Interviewer: The target is a YmaF family protein: MPKHSHSYSGATTYNQGHIHHYGGITSKAQSGVPHNHGMRGITTFNDGHEHNYVTETSPAIDLPDGRHYHSFRTRVEFEDGHIHYMSGYTSAD

The starting antibody Fv is: VH: QVKLVESGGGVVQPGRSLRLSCEASGFTISQYNIHWVRQAPGKGLEWVAVILAGLDADYYADSVKGRFTISRDNSKNTVFMQMDSLRAEDTAVYYCHRPNYFVNTAADYWGQGTLVTVSS VL: DIQMTQSPSTLSASVGDRVTITCRASQFIGSALAWYQQKPGKAPKLLIYKASTLESGVPSRFSGSGSETHFTLTISSLQPDDVATYYCQEEKRVTQTFGQGTKVEIK

Folding the sequences together gives this model.
């Protein structure tokens, strides 16, 4: 059974006068069965710092055309005295 | 505060058209999937349509496919539903809904609803 | 399409009673199920998502259980404020499906 991944990108919530951007490719998961994906990375550098994040997506959300996507929402790791949230949807596969 | 407000309902004759609006405040509407859910008088909830964030796609219930069109105007932070060729069975309160799809949080919001009455 | 079947259609109970509402999906949905409460003239209110996770601000007397195709909403001790219609809704597909609803009344 082949494995697959999804792309994602976005901007964090606004906090302490700035935002960060993020993007990447999820971990791979088995196609054709119930699954989630891992997401991890580092935001863009802004306001003198960056944030790490590690999270798991929602289970697959099915589209009528047979593709699926996932949602995510997490808090970035505390850095420089504050946090941001990241939320959104992955690409469809 | 997150808020959804529907408008555009009214009384119309069969075969006519209406355009519903769902205006968002407290969040950017283009970043979330937005659904229309309707409820006929004395009946249950019926899903009608969705416009997806980031995937440039929309989907419809079979009962409205070809007659209803959902769209979004980001400059107005508003989702619309154009309802053409209205029928008596379309009589309902129409809700705008931002469901919780996110892992580990609950962020489910509904508007107050707008009544559409289709009668001869 | 996924069909969601609730039972019972109407339920009448006394204040303090344990109330159970069931919801059956026509196909596997894992834990992708939400429960809504709706009072007359009001929009639905989310009670439970992911089958068993309580929405913020919902009284702890509400609980959800089940997975795969069978789900239960329980009110451990019915209160007057719980008189409403309750809907299950599958979260598996973006094209949502609601159950028919269960009207809960006080005797």
């Amino acid at each position: 059974m082949p494995k697959h991944s999804h792309s994602y990108s976005g901007a964090t919530t606004y906090n302490q006068g700035h935002i960060h951007h993020y993007g990447g490719i999820t971990s791979k998961a088995q196609s054709g069965v119930p699954h989630n994906h891992g997401m991890r990375g580092i935001t863009t550098f802004n306001d003198g710092h960056e944030h790490n994040y590690v999270t798991e997506t929602s289970p697959a959300i099915d589209l009528p055309d047979g593709r699926h996507y996932h949602s995510f929402r997490t808090r970035v790791e505390f850095e420089d005295g504050h946090i941001h949230y990241m939320s959104g949807y992955t690409s469809a596969d | 505060q997150v808020k959804l407000v529907e408008s555009g309902g009214g009384v119309v004759q069969p075969g006519r058209s209406l355009r519903l609006s769902c205006e968002a405040s407290g969040f950017t509407i283009s970043q979330y999937n937005i659904h229309w859910v309707r409820q006929a008088p004395g009946k249950g909830l019926e899903w009608v349509a969705v416009i997806l964030a980031g995937l440039d796609a929309d989907y419809y219930a079979d009962s409205v496919k070809g007659r209803f069109t959902i769209s979004r105007d980001n400059s107005k932070n508003t989702v619309f539903m154009q309802m053409d060729s209205l029928r008596a069975e379309d009589t309902a309160v129409y809700y705008c809904h931002r469901p919780n799809y996110f892992v580990n949080t609950a962020a489910d919001y509904w508007g107050q609803g707008t009544l559409v009455t289709v009668s001869s | 399409d996924i069909q969601m079947t609730q039972s019972p259609s109407t339920l009448s109970a006394s204040v303090g009673d344990r109330v159970t509402i069931t919801c059956r999906a026509s196909q596997f949905i894992g834990s992708a199920l939400a429960w809504y409460q709706q009072k007359p003239g009001k929009a639905p209110k989310l009670l439970i998502y992911k089958a068993s996770t309580l929405e913020s601000g919902v009284p702890s007397r509400f609980s959800g259980s089940g997975s795969e195709t069978h789900f239960t909403l329980t009110i451990s001790s019915l209160q007057p404020d719980d008189v409403a219609t309750y809907y299950c809704q599958e979260e598996k597909r973006v094209t949502q499906t609601f159950g028919q609803g269960t009207k809960v009344e006080i005797k």

Designer: Every structure and binding effect here comes from computation, not measurement.

Interviewer: Numbering sequentially along each chain, is it true that light-chain Lys92 to Ile and Arg93 to Ser would leave binding unaffected?

Designer: No, predicted binding drops. Lys92 makes a salt bridge and a backbone hydrogen bond with target Asp62, which Arg93 only grazes. Losing the charge pair may be the cause, but the variant has no reliable pose. The starting design remains the parent, our best so far.

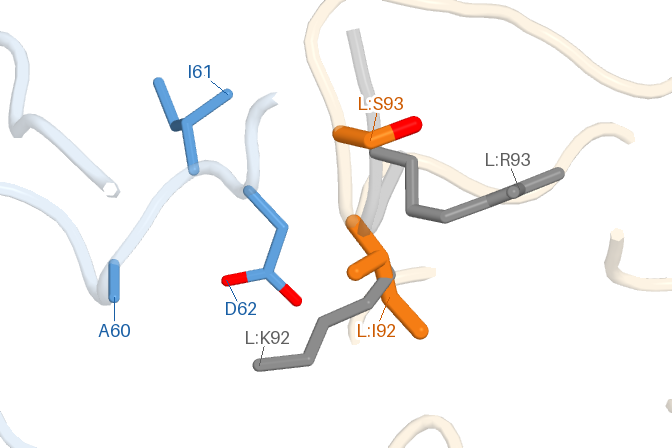
Light-chain Lys92 to Ile and Arg93 to Ser on the parent's pose, with old side chains gray, new ones orange, and target Ala60, Ile61 and Asp62 blue. Throughout, dashed lines are the polar contacts of just the one model drawn; only those that persist from model to model count as bonds in the text.

Interviewer: What happens to affinity with heavy-chain Tyr101 to Asp and light-chain Arg93 to Trp?

Designer: Predicted affinity rises, and both swaps carry forward. Asp101 gives up tyrosine's packing on target Ile61 but keeps the backbone hydrogen bond to Ser71, and now touches and hydrogen-bonds to target Tyr89. Trp93 lays its broad ring against target Asp62 and Leu63, while heavy-chain Tyr59 gains a hydrogen bond to target Asp65. Either swap could be responsible.

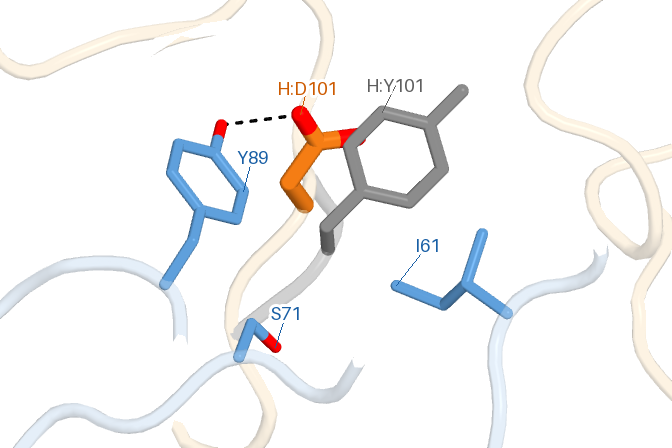
Heavy-chain Tyr101 to Asp beside target Ile61, Ser71 and Tyr89.

Interviewer: Verdict on heavy-chain Tyr32 to Leu, Asn33 to Arg and Leu55 to Ala, with light-chain Val94 to Ala?

Designer: Strongly detrimental in the prediction, with no trustworthy pose. In the parent, Asn33 hydrogen-bonds to target Tyr69 and Tyr89, and Val94 rests against target Leu63 and Tyr69. Tyr32 skims target Tyr89, and Leu55 meets target Ser91. Arginine may crowd the tyrosines, while the alanines offer less packing surface.

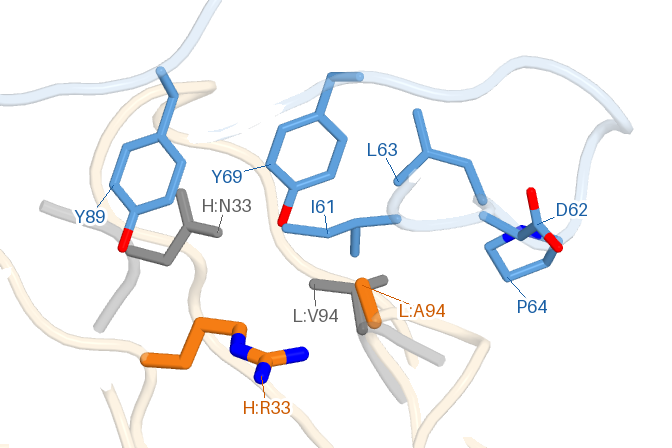
Light-chain Val94 to Ala and heavy-chain Asn33 to Arg near target Leu63, Tyr69 and Tyr89.

Interviewer: What's the verdict on heavy-chain Asn100 to Gly, Asp101 to Tyr and Asn104 to Gly, plus light-chain Lys92 to Val?

Designer: Unfavourable, with much weaker predicted binding and an uncertain pose. Asn100 has no steady contact, but the other replaced side chains bond to target Tyr89, the Arg73 backbone and Asp62, respectively. The glycines may also loosen the heavy-chain CDR3 loop.

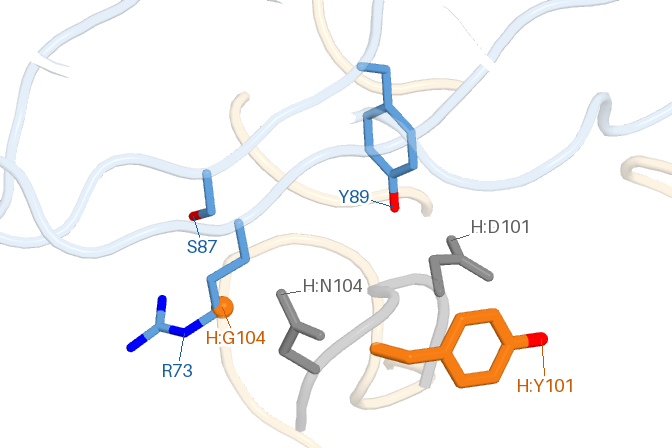
Heavy-chain Asp101 to Tyr and Asn104 to Gly on the parent's pose, near target Arg73, Ser87 and Tyr89.

Interviewer: Briefly: light-chain Lys92 to Tyr and binding?

Designer: It severely impairs predicted binding, leaving no dependable pose. This swap stands alone, so the position itself matters. Tyrosine has no positive charge to pair with target Asp62, and neither do the isoleucine and valine tried earlier, which points to the salt bridge.

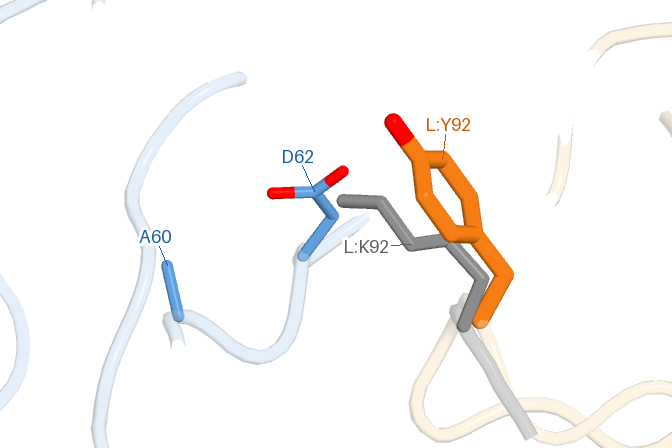
Light-chain Lys92 to Tyr on the parent's pose, beside target Ala60 and Asp62.

Interviewer: Would heavy-chain Leu55 to Val, Tyr59 to Lys, Phe102 to Leu and Thr105 to Val leave binding unaffected?

Designer: No, binding is expected to drop sharply. In the parent, Phe102 lies across the target's strands at Ser71, Arg73 and Ser87 through Tyr89, while Tyr59 covers target Leu63 and Pro64. Losing both rings plausibly matters more than the other swaps, though no reliable pose confirms it.

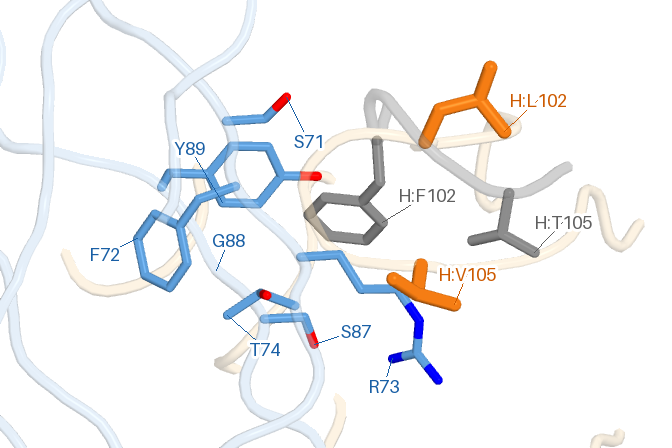
Heavy-chain Phe102 to Leu and Thr105 to Val on the parent's pose, near target Ser71, Arg73 and Tyr89.

Interviewer: What happens with heavy-chain Leu52 to Ile and light-chain Lys92 to Met, Val94 to Ile and Thr95 to Val?

Designer: Computed affinity falls steeply, and the pose is unresolved. The parent's Leu52, Val94 and Thr95 sit around target Leu63 and Pro64, where shape changes could matter. Methionine resembles lysine in length but cannot form the salt bridge, which may be reason enough.

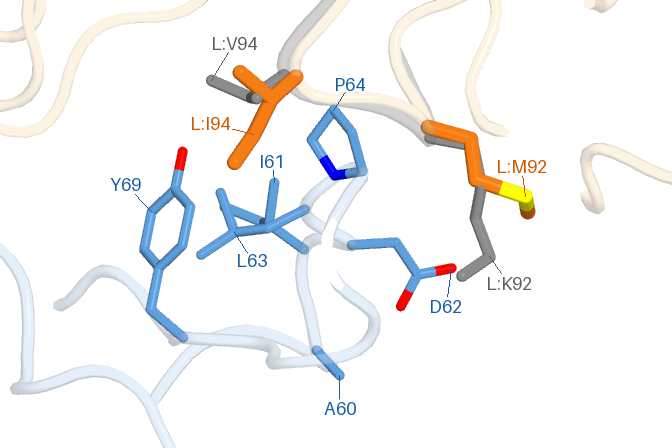
Light-chain Val94 to Ile and Lys92 to Met on the parent's pose, near target Asp62, Leu63 and Tyr69.

Interviewer: Verdict on heavy-chain Val103 to Pro?

Designer: Highly beneficial by prediction, making this the new parent. Valine touches target Ser58, whereas proline settles against the strand at Ser71 and Phe72. Light-chain Phe28 also reaches target Pro34, and light-chain Lys92 gains a hydrogen bond to the target's Ala60 backbone. Proline restricts backbone motion, so it may hold the loop in a shape that fits.

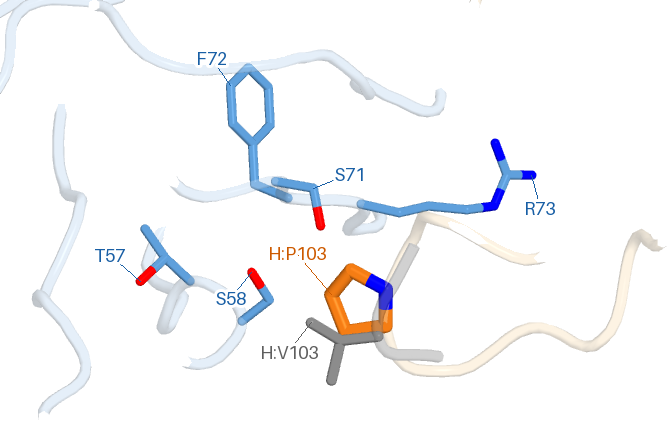
Heavy-chain Val103 to Pro beside target Ser58, Ser71 and Phe72.

Interviewer: What's the verdict on heavy-chain Asn33 to Tyr, Leu52 to Arg, Tyr59 to His and Thr105 to Asp?

Designer: Unfavourable, with far weaker modelled binding and no credible pose. Tyrosine may not fit where Asn33 bonds to the target's tyrosines. Arg52 and His59 bring more polar groups toward the target's nonpolar Leu63. Asp105 might pair with target Arg73, which threonine touches, but any benefit is hidden.

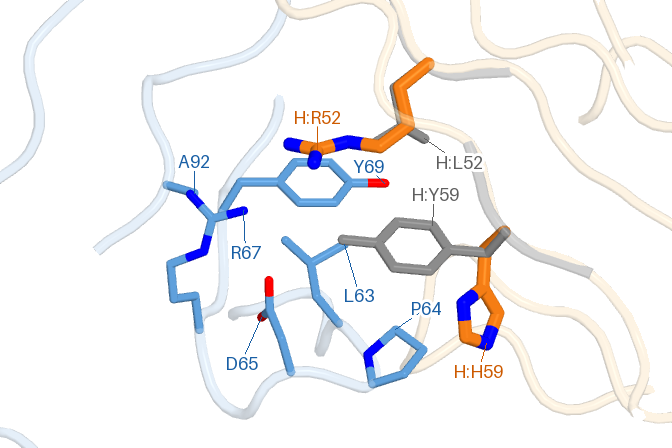
Heavy-chain Tyr59 to His and Leu52 to Arg on the parent's pose, near target Leu63, Pro64 and Asp65.

Interviewer: Briefly: heavy-chain Leu55 to Val, Asp101 to Ser and Phe102 to Ser, with light-chain Phe28 to Leu?

Designer: That greatly impairs predicted binding, and the placement is uncertain. The parent's Leu55 and Phe28 touch target Ala92 and Pro34, while Asp101 and Phe102 both engage target Tyr89. Small serines probably cannot cover that strand surface, though no swap is isolated.

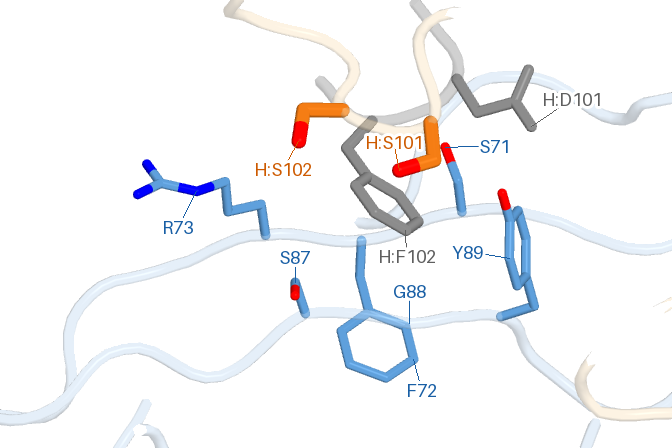
Heavy-chain Phe102 to Ser and Asp101 to Ser near target Ser71, Arg73 and Tyr89.

Interviewer: Is it true that heavy-chain Thr105 to Val would leave binding unaffected?

Designer: Yes, predicted binding is essentially unaffected, and the parent stays. These similarly shaped side chains both lean on target Arg73, suggesting that threonine's hydroxyl adds little.

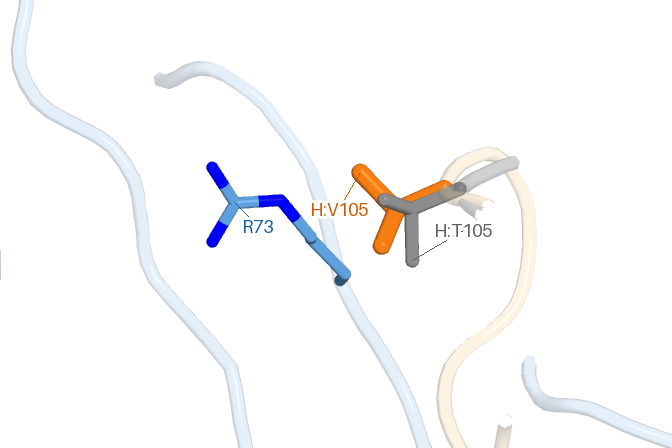
Heavy-chain Thr105 to Val beside target Arg73.

Interviewer: What happens to affinity with heavy-chain Asp101 to Glu and light-chain Thr95 to Leu?

Designer: Predicted affinity falls a long way. Leu95 still touches target Pro64, and Glu101 keeps the hydrogen bonds but stops packing against target Tyr89. Heavy-chain Phe102 and Pro103 lose target Ser87 and Ser71, respectively, and light-chain Lys92 loses its bond to target Ala60. Either larger side chain might nudge the interface out of place.

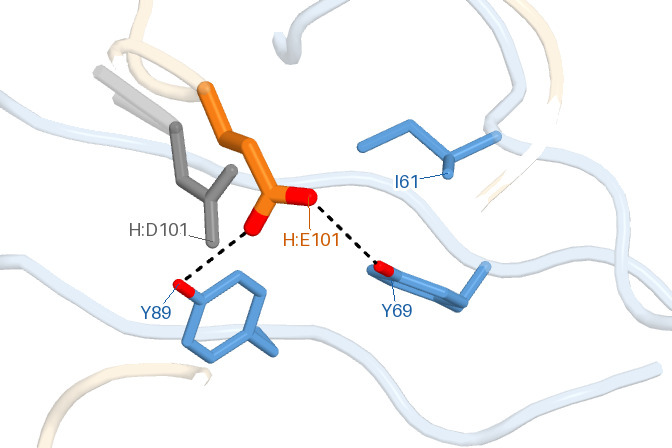
Heavy-chain Asp101 to Glu beside target Ile61, Tyr69 and Tyr89.

Interviewer: Verdict on heavy-chain Asn33 to Gly and Asn104 to Gly?

Designer: Very detrimental, as modelled. Gly33 retains the backbone bond to target Tyr89 but loses the packing there and the hydrogen bond to Tyr69. Position 104 loses only a glancing contact with target Arg73, although added flexibility could hurt too. Heavy-chain Leu52 and Leu55 now meet target Tyr69, evidently without compensating.

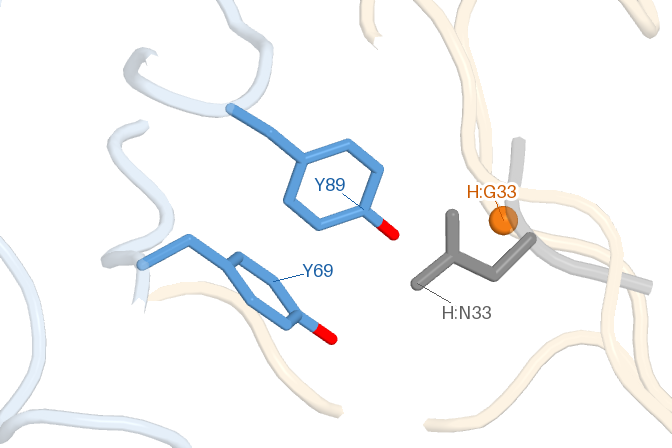
Heavy-chain Asn33 to Gly beside target Tyr69 and Tyr89.

Interviewer: What's the verdict on heavy-chain Phe102 to Trp?

Designer: Unfavourable: computed binding is much weaker. Tryptophan keeps target Ser71 and Arg73 and adds Phe72, but abandons Ser87 through Tyr89. Heavy-chain Pro103 and Thr105 and light-chain Phe28 lose contacts too. The larger ring seems unable to sit across both strands as phenylalanine does.

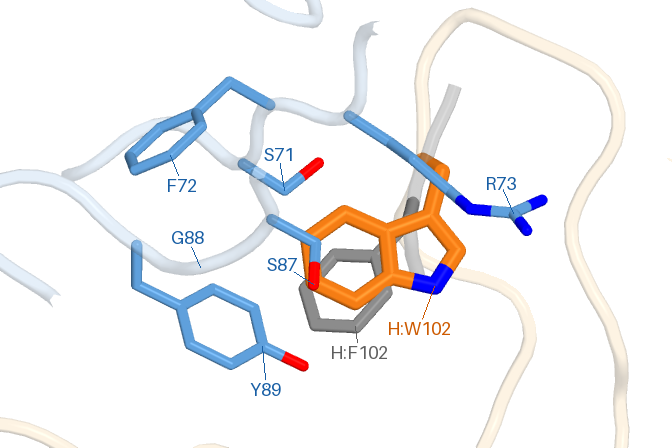
Heavy-chain Phe102 to Trp near target Ser71 through Arg73 and Ser87 through Tyr89.

Interviewer: Briefly: heavy-chain Gly54 to Phe, Tyr59 to Trp and Thr105 to Val, with light-chain Phe28 to Tyr?

Designer: That improves predicted binding, and all four join the parent. Phe54 reaches target Tyr69 and Tyr89, where glycine has no lasting contact. Trp59 covers target Asp65 as well as Leu63 and Pro64. Val105 and Tyr28 preserve the existing contacts, while heavy-chain Leu55 leaves target Ala92. The added aromatic surface is a likely explanation, but no single swap can be credited.

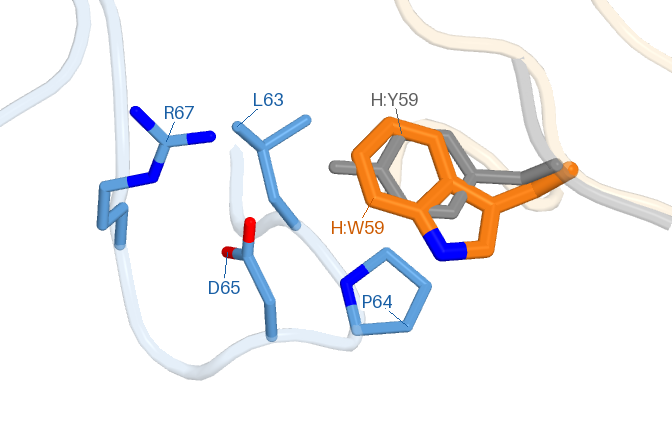
Heavy-chain Tyr59 to Trp beside target Leu63, Pro64, Asp65 and Arg67.

Interviewer: Would heavy-chain Phe54 to Trp and light-chain Lys92 to Phe leave binding unaffected?

Designer: No, predicted binding drops heavily, with no convincing pose. Phenylalanine cannot reproduce lysine's side-chain bonds to target Asp62 and Ala60. That could explain the loss alone, so whether Trp54 suits target Tyr69 and Tyr89 remains open.

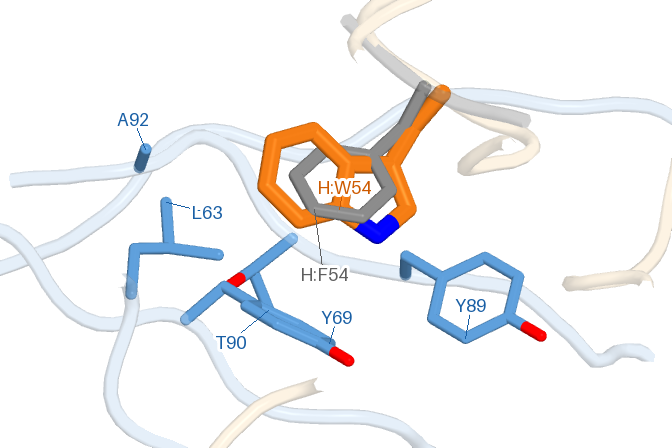
Heavy-chain Phe54 to Trp on the parent's pose, near target Tyr69 and Tyr89.

Interviewer: What happens with heavy-chain Phe54 to Leu and Asp101 to Glu, plus light-chain Tyr28 to Ile and Val94 to Thr?

Designer: Modelled affinity falls sharply. Leu54 trades target Tyr69 for Thr90, Ile28 loses target Pro34, and Thr94 hydrogen-bonds to target Tyr69 instead of packing against it. Glu101 keeps aspartate's contacts, yet the neighbouring contacts with target Ser87 and Ala60 vanish, as in the earlier glutamate variant. Its extra length may contribute, alongside the lost packing.

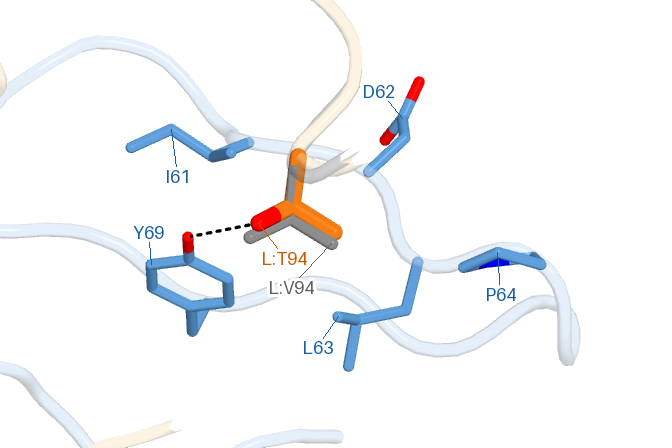
Light-chain Val94 to Thr beside target Asp62, Leu63 and Tyr69.

Interviewer: Which design comes out best?

Designer: The one carrying heavy-chain Phe54, Trp59, Asp101, Pro103 and Val105 with light-chain Tyr28 and Trp93. It is predicted to bind far better than the start, with a confidently modelled interface.

Its sequence is: VH: QVKLVESGGGVVQPGRSLRLSCEASGFTISQYNIHWVRQAPGKGLEWVAVILAFLDADWYADSVKGRFTISRDNSKNTVFMQMDSLRAEDTAVYYCHRPNDFPNVAADYWGQGTLVTVSS VL: DIQMTQSPSTLSASVGDRVTITCRASQYIGSALAWYQQKPGKAPKLLIYKASTLESGVPSRFSGSGSETHFTLTISSLQPDDVATYYCQEEKWVTQTFGQGTKVEIK

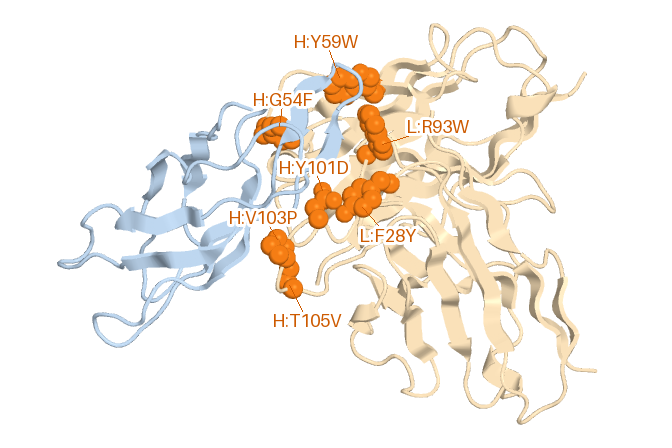
The final complex, with the target pale blue, the binder pale orange and side chains that differ from the start as orange spheres.

Interviewer: What does this target want from a binder?

Designer: On the heavy chain, the predictions favour phenylalanine at 102, spanning the target's strands, and a rigid proline at 103. On the light chain, they favour a positively charged lysine at 92, facing target Asp62. Single swaps support each of those choices.

Combined swaps suggest short hydrogen-bonding side chains at heavy-chain 33 and 101 for the target's Tyr69 and Tyr89 patch. They also point to aromatic rings at heavy-chain 54 and 59 and light-chain 28 and 93, with a compact, nonpolar valine at light-chain 94. Heavy-chain 105 accepts threonine or valine.

The predictions argue against uncharged replacements for light-chain Lys92 and against enlarging heavy-chain Phe102. Less certainly, they discourage shrinking that phenylalanine, lengthening heavy-chain Asp101 to glutamate, or replacing the heavy-chain interface asparagines with glycine.